Scientist: What is the target, and where does the binder sit?

Colleague: It is a plasmid stabilization system protein from Cyanophyceae, possibly just one domain of it. The site spans a helical face and a neighboring strand. Every structure and binding outcome here is computed, not measured.

Scientist: The target sequence is: MIYQVSITTLAFRDADNAYQWFRASNEQFANEWFKGLIEAIDTLQQLPSLCTLAPESKEFDREIRQLLYKKSKTNCYRIIFGIVESSVIIYRIRHTSQQYLSKEGFDI

The starting binder, a nanobody numbered sequentially along its chain, is: QVQLQESGGGLVQPGGSLRLSCAASGTNSDLFWPGWYRQAPGKERELVASILGDGITYYAESVEGRFTISRDNVKNTLYLQMNSLKPEDTAMYYCRDRFRNSWGQGTQVTVSS

The two are predicted to dock like this:
């Protein structure tokens, strides 16, 4: 089964903010980081249910999952998503050092 | 340098449809973070739709379900299919690759009876 992948306004802003932050100091790294992020998200077209539940999932009556995008030991992002029918919806993209979100941190 | 050329705008009645095209050309003309933006009179430009990777899509809430973004990697062209058009969709429409610093000239969409 191939899933359609979409991204929320919040997740789009998360990715853009991270990219702009990296670009301010190293444009080549920022470009490579972004390419890798997109490649990681593309993997969710297949078998997204194999990704582990996110810690935030316990706050919802639906499964919230995460995929780790690791660029280095200190550069690791959580791609936080849900599965609705045949679609994957990227809710947030957050550095692993950021606090877990409450329900209000999602636009579900 | 990438060059972007929008086309397909025009005057259409409410409920009508238009298909916008954005042709990318020039050195390194691959679109990496492409999207459609629009600017209504007196307003700031806003992101309408974007498509990434192997078809990861974003739509602004005001257009979701009515607009469809797509691209043809062989022709290096970005498309926006706009259905069920409303007067509030009237704007100049631009394509842009967020990864790059350039805009096209835009194409006018006017929805009026």
């Amino acid at each position: 089964m191939i899933y359609q992948v979409s991204i929320t306004t919040l997740a789009f802003r998360d990715a853009d903010n991270a990219y702009q932050w990296f670009r301010a100091s190293n444009e080549q790294f920022a470009n490579e980081w972004f390419k890798g992020l997109i490649e990681a998200i593309d993997t969710l077209q297949q078998l997204p249910s194999l990704c582990t539940l996110a810690p935030e999932s316990k706050e919802f009556d639906r499964e919230i999952r995460q995929l780790l995008y690791k660029k280095s030991k200190t550069n690791c992002y959580r791609i936080i998503f849900g599965i609705v029918e045949s679609s994957v919806i990227i809710y947030r993209i957050r550095h692993t050092s950021q606090q877990y979100l409450s329900k209000e941190g999602f636009d579900i | 340098q990438v060059q972007l050329q929008e086309s397909g705008g025009g005057l259409v009645q409410p409920g009508g449809s238009l298909r916008l095209s954005c042709a990318a050309s020039g050195t390194n003309s691959d679109l990496f973070w492409p999207g459609w933006y629009r600017q209504a009179p007196g307003k700031e430009r806003e992101l309408v739709a974007s498509i990434l990777g192997d078809g990861i899509t974003y739509y602004a809430e005001s257009v979701e379900g009515r607009f469809t973004i797509s691209r043809d990697n062989v022709k290096n062209t970005l498309y926006l299919q706009m259905n069920s058009l409303k007067p509030e969709d009237t704007a100049m429409y631009y394509c842009r690759d967020r990864f790059r610093n350039s805009w096209g000239q835009g194409t006018q969409v006017t929805v009026s009876s």

What happens to binding with the binder swap G53→S in CDR2?

Colleague: It likely falls sharply. G53 only grazes the target's I38 and D42, and the serine candidate has no reliable placement. There may be little room here, or the loop may need glycine's flexibility.

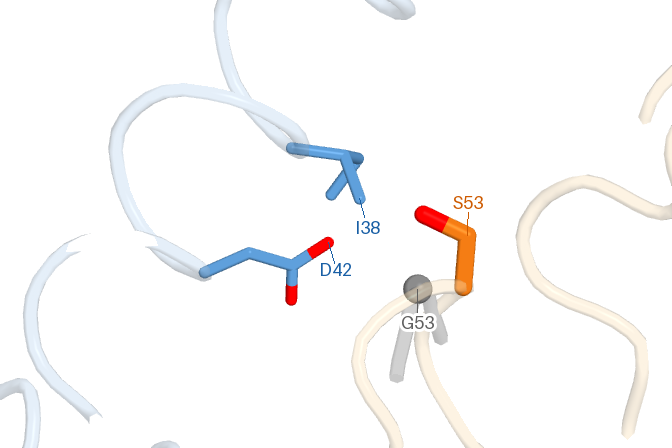
G53→S laid onto the earlier pose near target I38 and D42, with old side chains gray, new ones orange and target residues blue. Throughout, dashed lines are the polar contacts of just the one model drawn; a bond that most other predictions lack is treated as absent in the text.

Scientist: What is the expected affinity change for W33→H, G53→S and Y58→P together?

Colleague: A large decrease, with no dependable pose. In CDR1, W33 covers target F12, A15, D16, Y19 and F34. In CDR2, Y58 lies along target I7, T8, T9 and F12 and hydrogen-bonds to T9. Both replacements offer less surface, but G53→S is damaging alone, so their share is unclear.

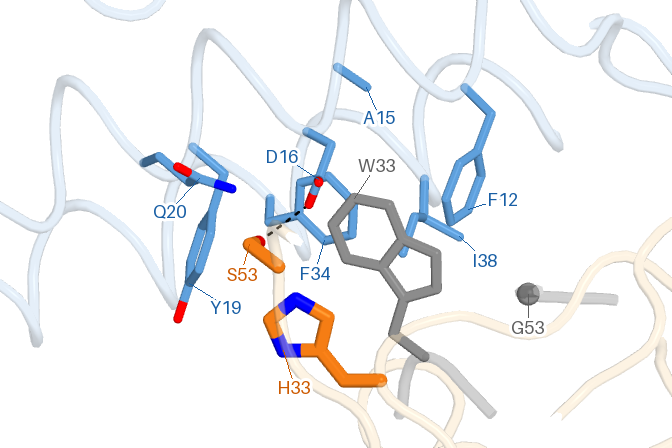
W33→H and G53→S, with target residues including F12, D16, Y19 and F34.

Scientist: Consider S50→D in CDR2. Does it raise, lower or preserve binding?

Colleague: It is predicted to lower it greatly. S50 rests against target F12, and the aspartate candidate finds no clear position. Burying a negative charge beside that aromatic ring is probably costly.

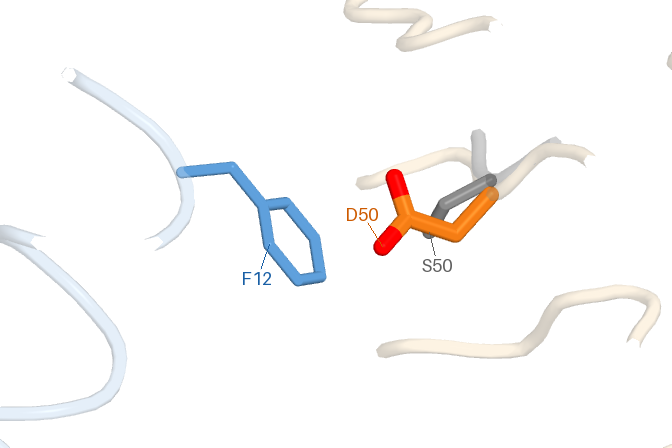
S50→D laid onto the earlier pose beside target F12.

Scientist: True or false: combining W33→F, L52→M and D54→R weakens binding.

Colleague: False, predicted binding becomes much stronger, and this candidate becomes the current lead. The smaller F33 keeps only target F34 from tryptophan's contacts. In CDR2, M52 retains leucine's contact with target I38 and also reaches F12. D54 holds a negative charge close to target D42, whereas R54 removes that repulsion, keeps the backbone hydrogen bond and adds one to target Q45. Binder I56 also gains contact with D42. Charge relief is a plausible contributor, but no swap is isolated.

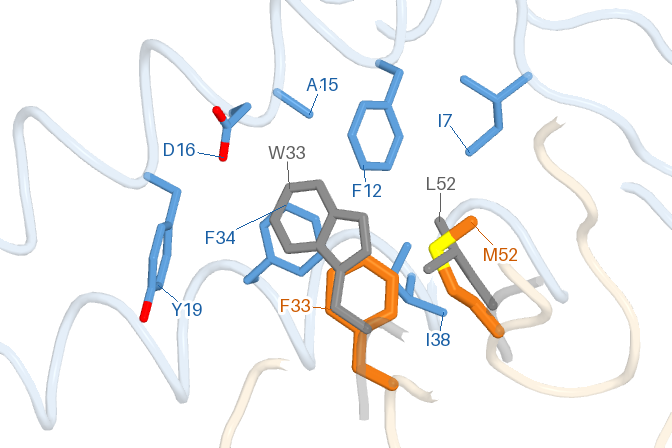
W33→F and L52→M, with target residues including F12, Y19, F34 and I38.

Scientist: Judge F33→K with G55→D: does binding drop?

Colleague: Yes, it is predicted to drop steeply, and the binder's placement becomes uncertain. Lysine puts a charge where F33 meets target F34. Aspartate adds bulk and charge to CDR2, where G55 just brushes target V5 and Q45. Either could be responsible.

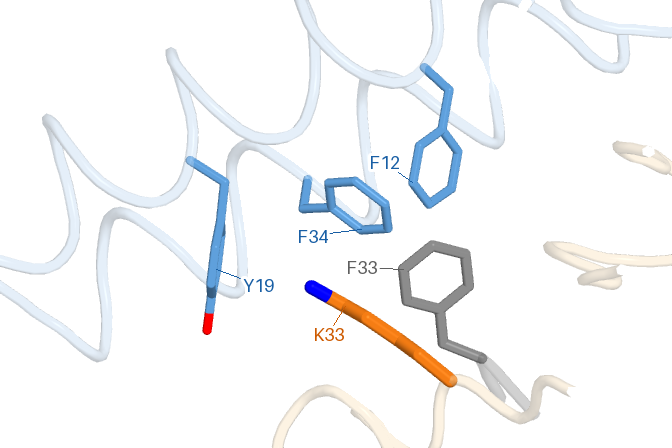
F33→K near target F12, Y19 and F34.

Scientist: What happens with N28→G in CDR1 and R100→S in CDR3?

Colleague: Binding likely goes up, and both swaps join the current lead. Neither position touches the target consistently, before or after, so the contacts don't explain the gain.

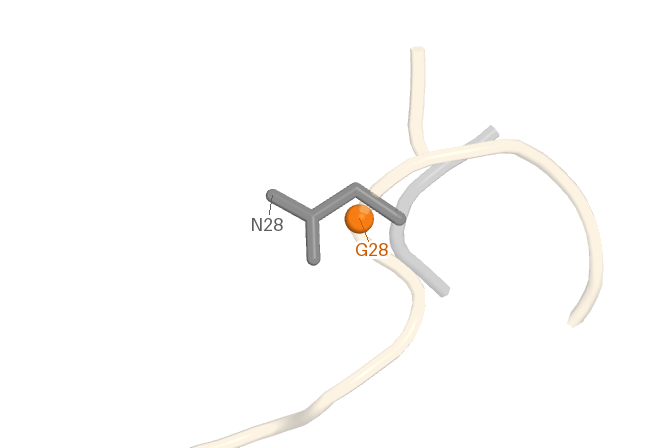
N28→G, with no target residue close enough to draw.

Scientist: What is the expected affinity change for R54→I?

Colleague: A large decrease. Isoleucine keeps the backbone hydrogen bond to target D42 and touches both D42 and Q45, but loses the bond to Q45. It also removes a positive charge beside an acidic residue. I infer that this polar spot favors that charge, although arginine shows no direct salt bridge.

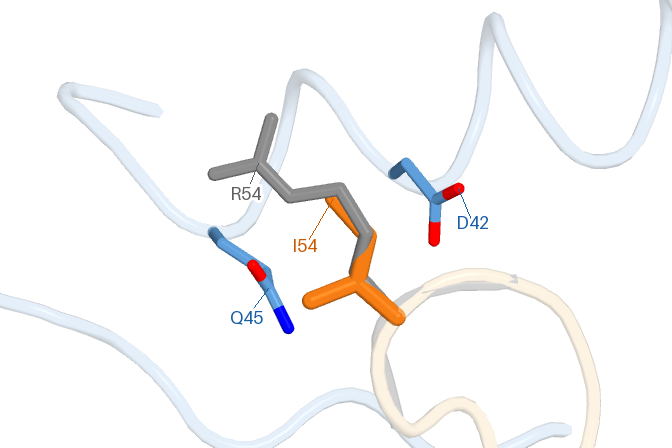
R54→I beside target D42 and Q45.

Scientist: Consider M52→I, G53→H and R54→H. Do they raise, lower or preserve binding?

Colleague: They lower predicted binding heavily, leaving no trustworthy pose. A branched residue replaces the flexible methionine against target F12 and I38, a ring replaces glycine near I38 and D42, and mostly neutral histidine replaces arginine beside D42. Each is a plausible liability.

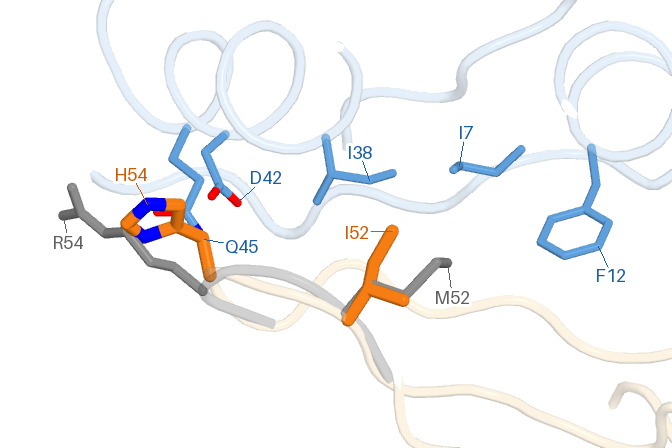
R54→H and M52→I laid onto the earlier pose near target I7, F12, I38, D42 and Q45.

Scientist: True or false: G55→Q with R98→N makes a weaker binder.

Colleague: True, it is predicted to be weaker. In CDR3, R98 forms a salt bridge with target D16 and touches F34. Asparagine offers a neutral hydrogen bond to D16 and a backbone bond to target R23. Position 55 trades its backbone bond to target Q4 for a hydrogen bond to Q45, while binder F33 shifts toward F12 and D16. The lost charge pair may matter, though the swaps can't be separated.

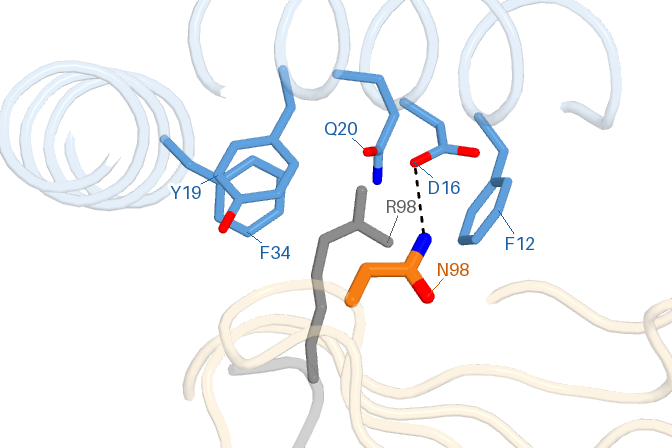
R98→N, with target residues including D16, Y19, Q20 and F34.

Scientist: Judge R54→Q with F99→Y: does binding drop?

Colleague: Yes, modelled binding drops. Q54 keeps arginine's contacts with target D42 and Q45, but lacks its charge. In CDR3, F99 nestles against target Y19, N31 and F34, while tyrosine retains only Y19, perhaps because its hydroxyl fits poorly. Either change could account for the decline.

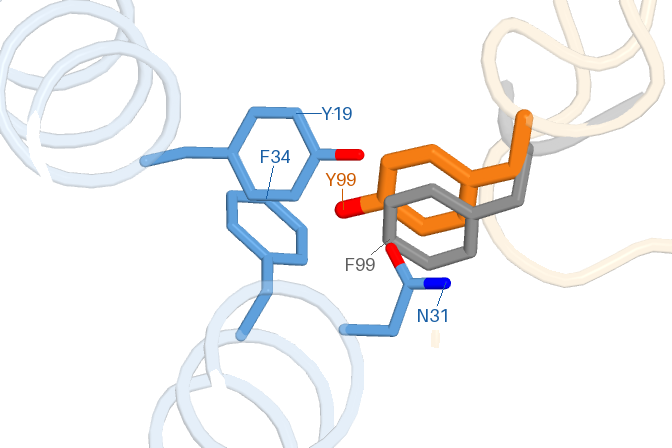
F99→Y near target Y19, N31 and F34.

Scientist: What happens with G55→E and Y58→S?

Colleague: Binding likely goes far down, and no convincing arrangement emerges. Serine is too small to replace Y58's coverage of target T8, T9 and F12. Glutamate adds a charged side chain where G55's backbone bonds to target Q4. Both look unfavorable, in unknown proportions.

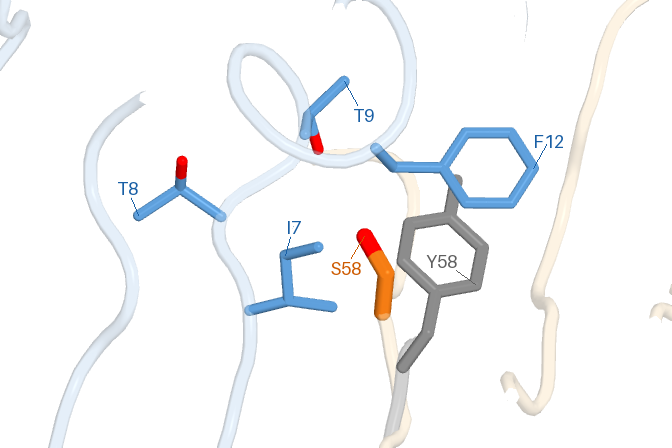
Y58→S near target I7, T8, T9 and F12.

Scientist: What is the expected affinity change for Y58→L with F99→L?

Colleague: A decrease. L58 keeps target F12 and reaches I7, but gives up T8 and T9. L99 only skims target N31 and K35, losing phenylalanine's hold on Y19 and F34. The binder's framework residue L47 also leaves F12. Both leucines are hydrophobic, so the breadth of a ring may matter at one or both positions.

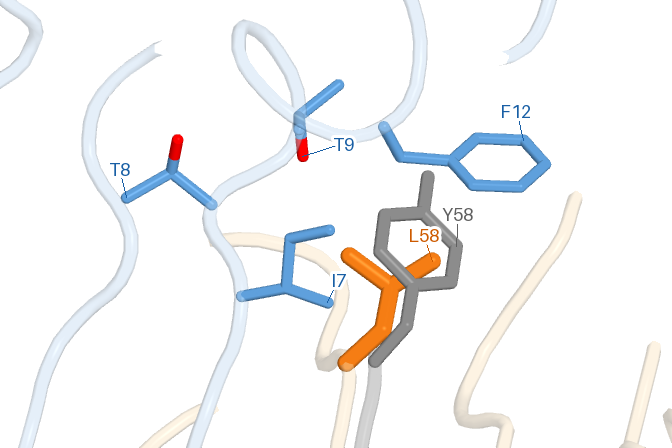
Y58→L near target I7, T8, T9 and F12.

Scientist: Consider F33→N, R54→Y and I56→W. Do they raise, lower or preserve binding?

Colleague: They are expected to lower it substantially. F33 contacts target F34, K35 and I38 in the current lead, while asparagine hardly reaches F34. Y54 loses the charge and the backbone bonds to D42 and Q45. W56 keeps isoleucine's contacts with target V5, I7, I38 and I41 and hydrogen-bonds to D42. However, binder T57 loses its backbone pairing with V5 and I7, and G55 its bond to Q4. The bigger ring may push CDR2 off the strand, but the other swaps cloud that reading.

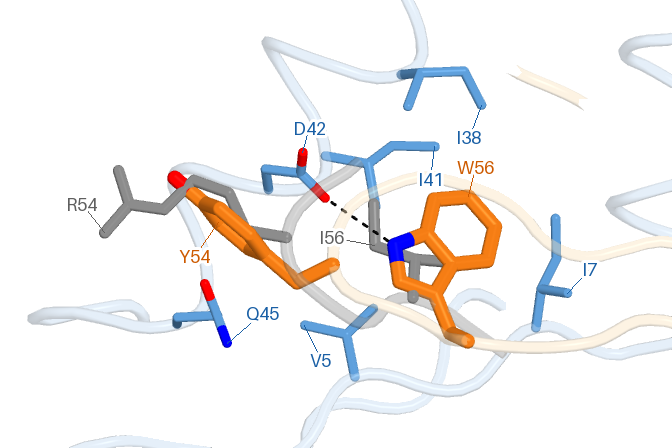
I56→W and R54→Y, with target V5, I7, I38, I41, D42 and Q45.

Scientist: True or false: F32→L with T57→D weakens binding.

Colleague: True, it is predicted to be far weaker. In CDR1, F32 leans on target K35, which leucine scarcely meets. T57's backbone pairs with target V5 and I7, whereas D57 only hovers near them. Binder R54 and G55 also lose backbone bonds to D42 and Q4, although M52 gains contact with I7 and F34. Threonine favors strand geometry more than aspartate does, which may explain the unpairing, but F32→L could contribute to the loss too.

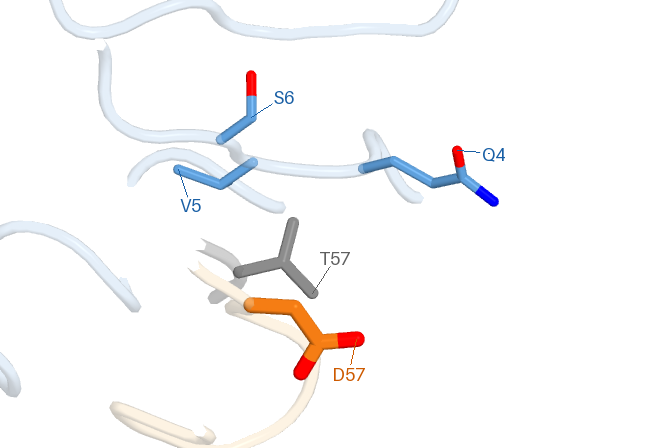
T57→D beside target Q4, V5 and S6.

Scientist: Judge R54→K: does binding drop?

Colleague: No, predicted binding holds about steady, and the current lead keeps arginine. Lysine preserves the backbone bonds to target D42 and Q45 and the contact with D42. Set against isoleucine's result, this suggests that a long, positive side chain is what counts.

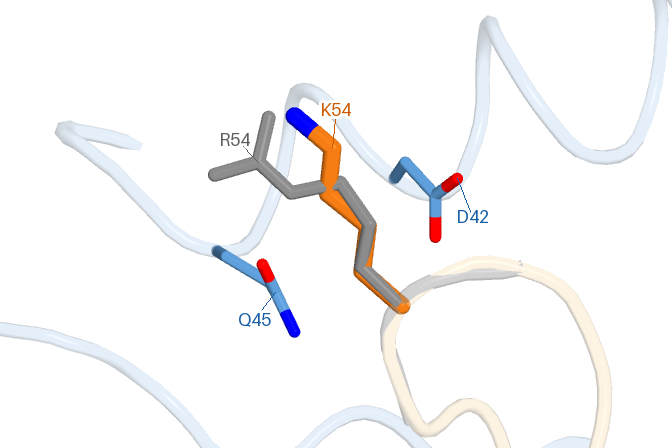
R54→K beside target D42 and Q45.

Scientist: What happens with the binder's P34→A in CDR1?

Colleague: Binding likely goes up, and the swap is kept. Neither residue has a lasting target contact, but neighboring F33 moves from target K35 and I38 to F12 and Y19. Binder S50 gains contact with F12, while R54 loses its backbone bond to D42. Removing proline's backbone constraint may let F33 settle better among the target's rings.

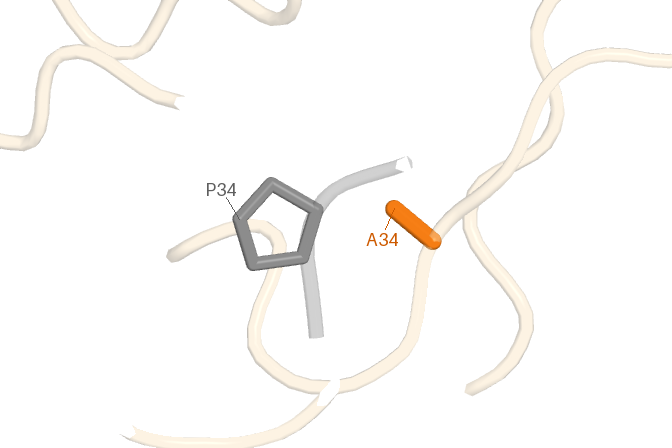
P34→A, with no target residue close enough to draw.

Scientist: Which design comes out best overall?

Colleague: That one, carrying N28→G, W33→F, P34→A, L52→M, D54→R and R100→S. It is predicted to bind far better than the start, with a confidently modelled interface.

Its sequence is: QVQLQESGGGLVQPGGSLRLSCAASGTGSDLFFAGWYRQAPGKERELVASIMGRGITYYAESVEGRFTISRDNVKNTLYLQMNSLKPEDTAMYYCRDRFSNSWGQGTQVTVSS

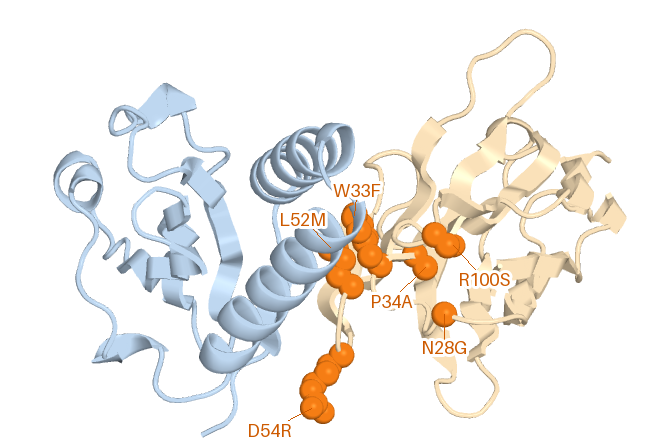
The final complex, with the target pale blue, the binder pale orange and side chains that differ from the start as orange spheres.

Scientist: So what does this target want from a binder?

Colleague: The predictions favor mostly hydrophobic coverage of target F12, Y19, F34 and I38. Binder F33, M52 and F99 provide much of it, with L47, a small uncharged S50 and an aromatic Y58 also surrounding F12. Binder F32 covers target K35 and I38, and I56 meets I7 and I41. Many of these preferences rest on combined swaps, so they are tentative.

Positive side chains appear to suit the acidic spots: binder R98 opposite target D16, and arginine or lysine at binder position 54 near D42, although R54 is not among the final design's steady contacts. The predictions also favor glycine at binder position 53, alanine over proline at 34 and, less certainly, keeping G55 and T57 by the target strand. They argue against putting charges on the aromatic patch, crowding CDR2 or shrinking the rings at binder positions 58 and 99.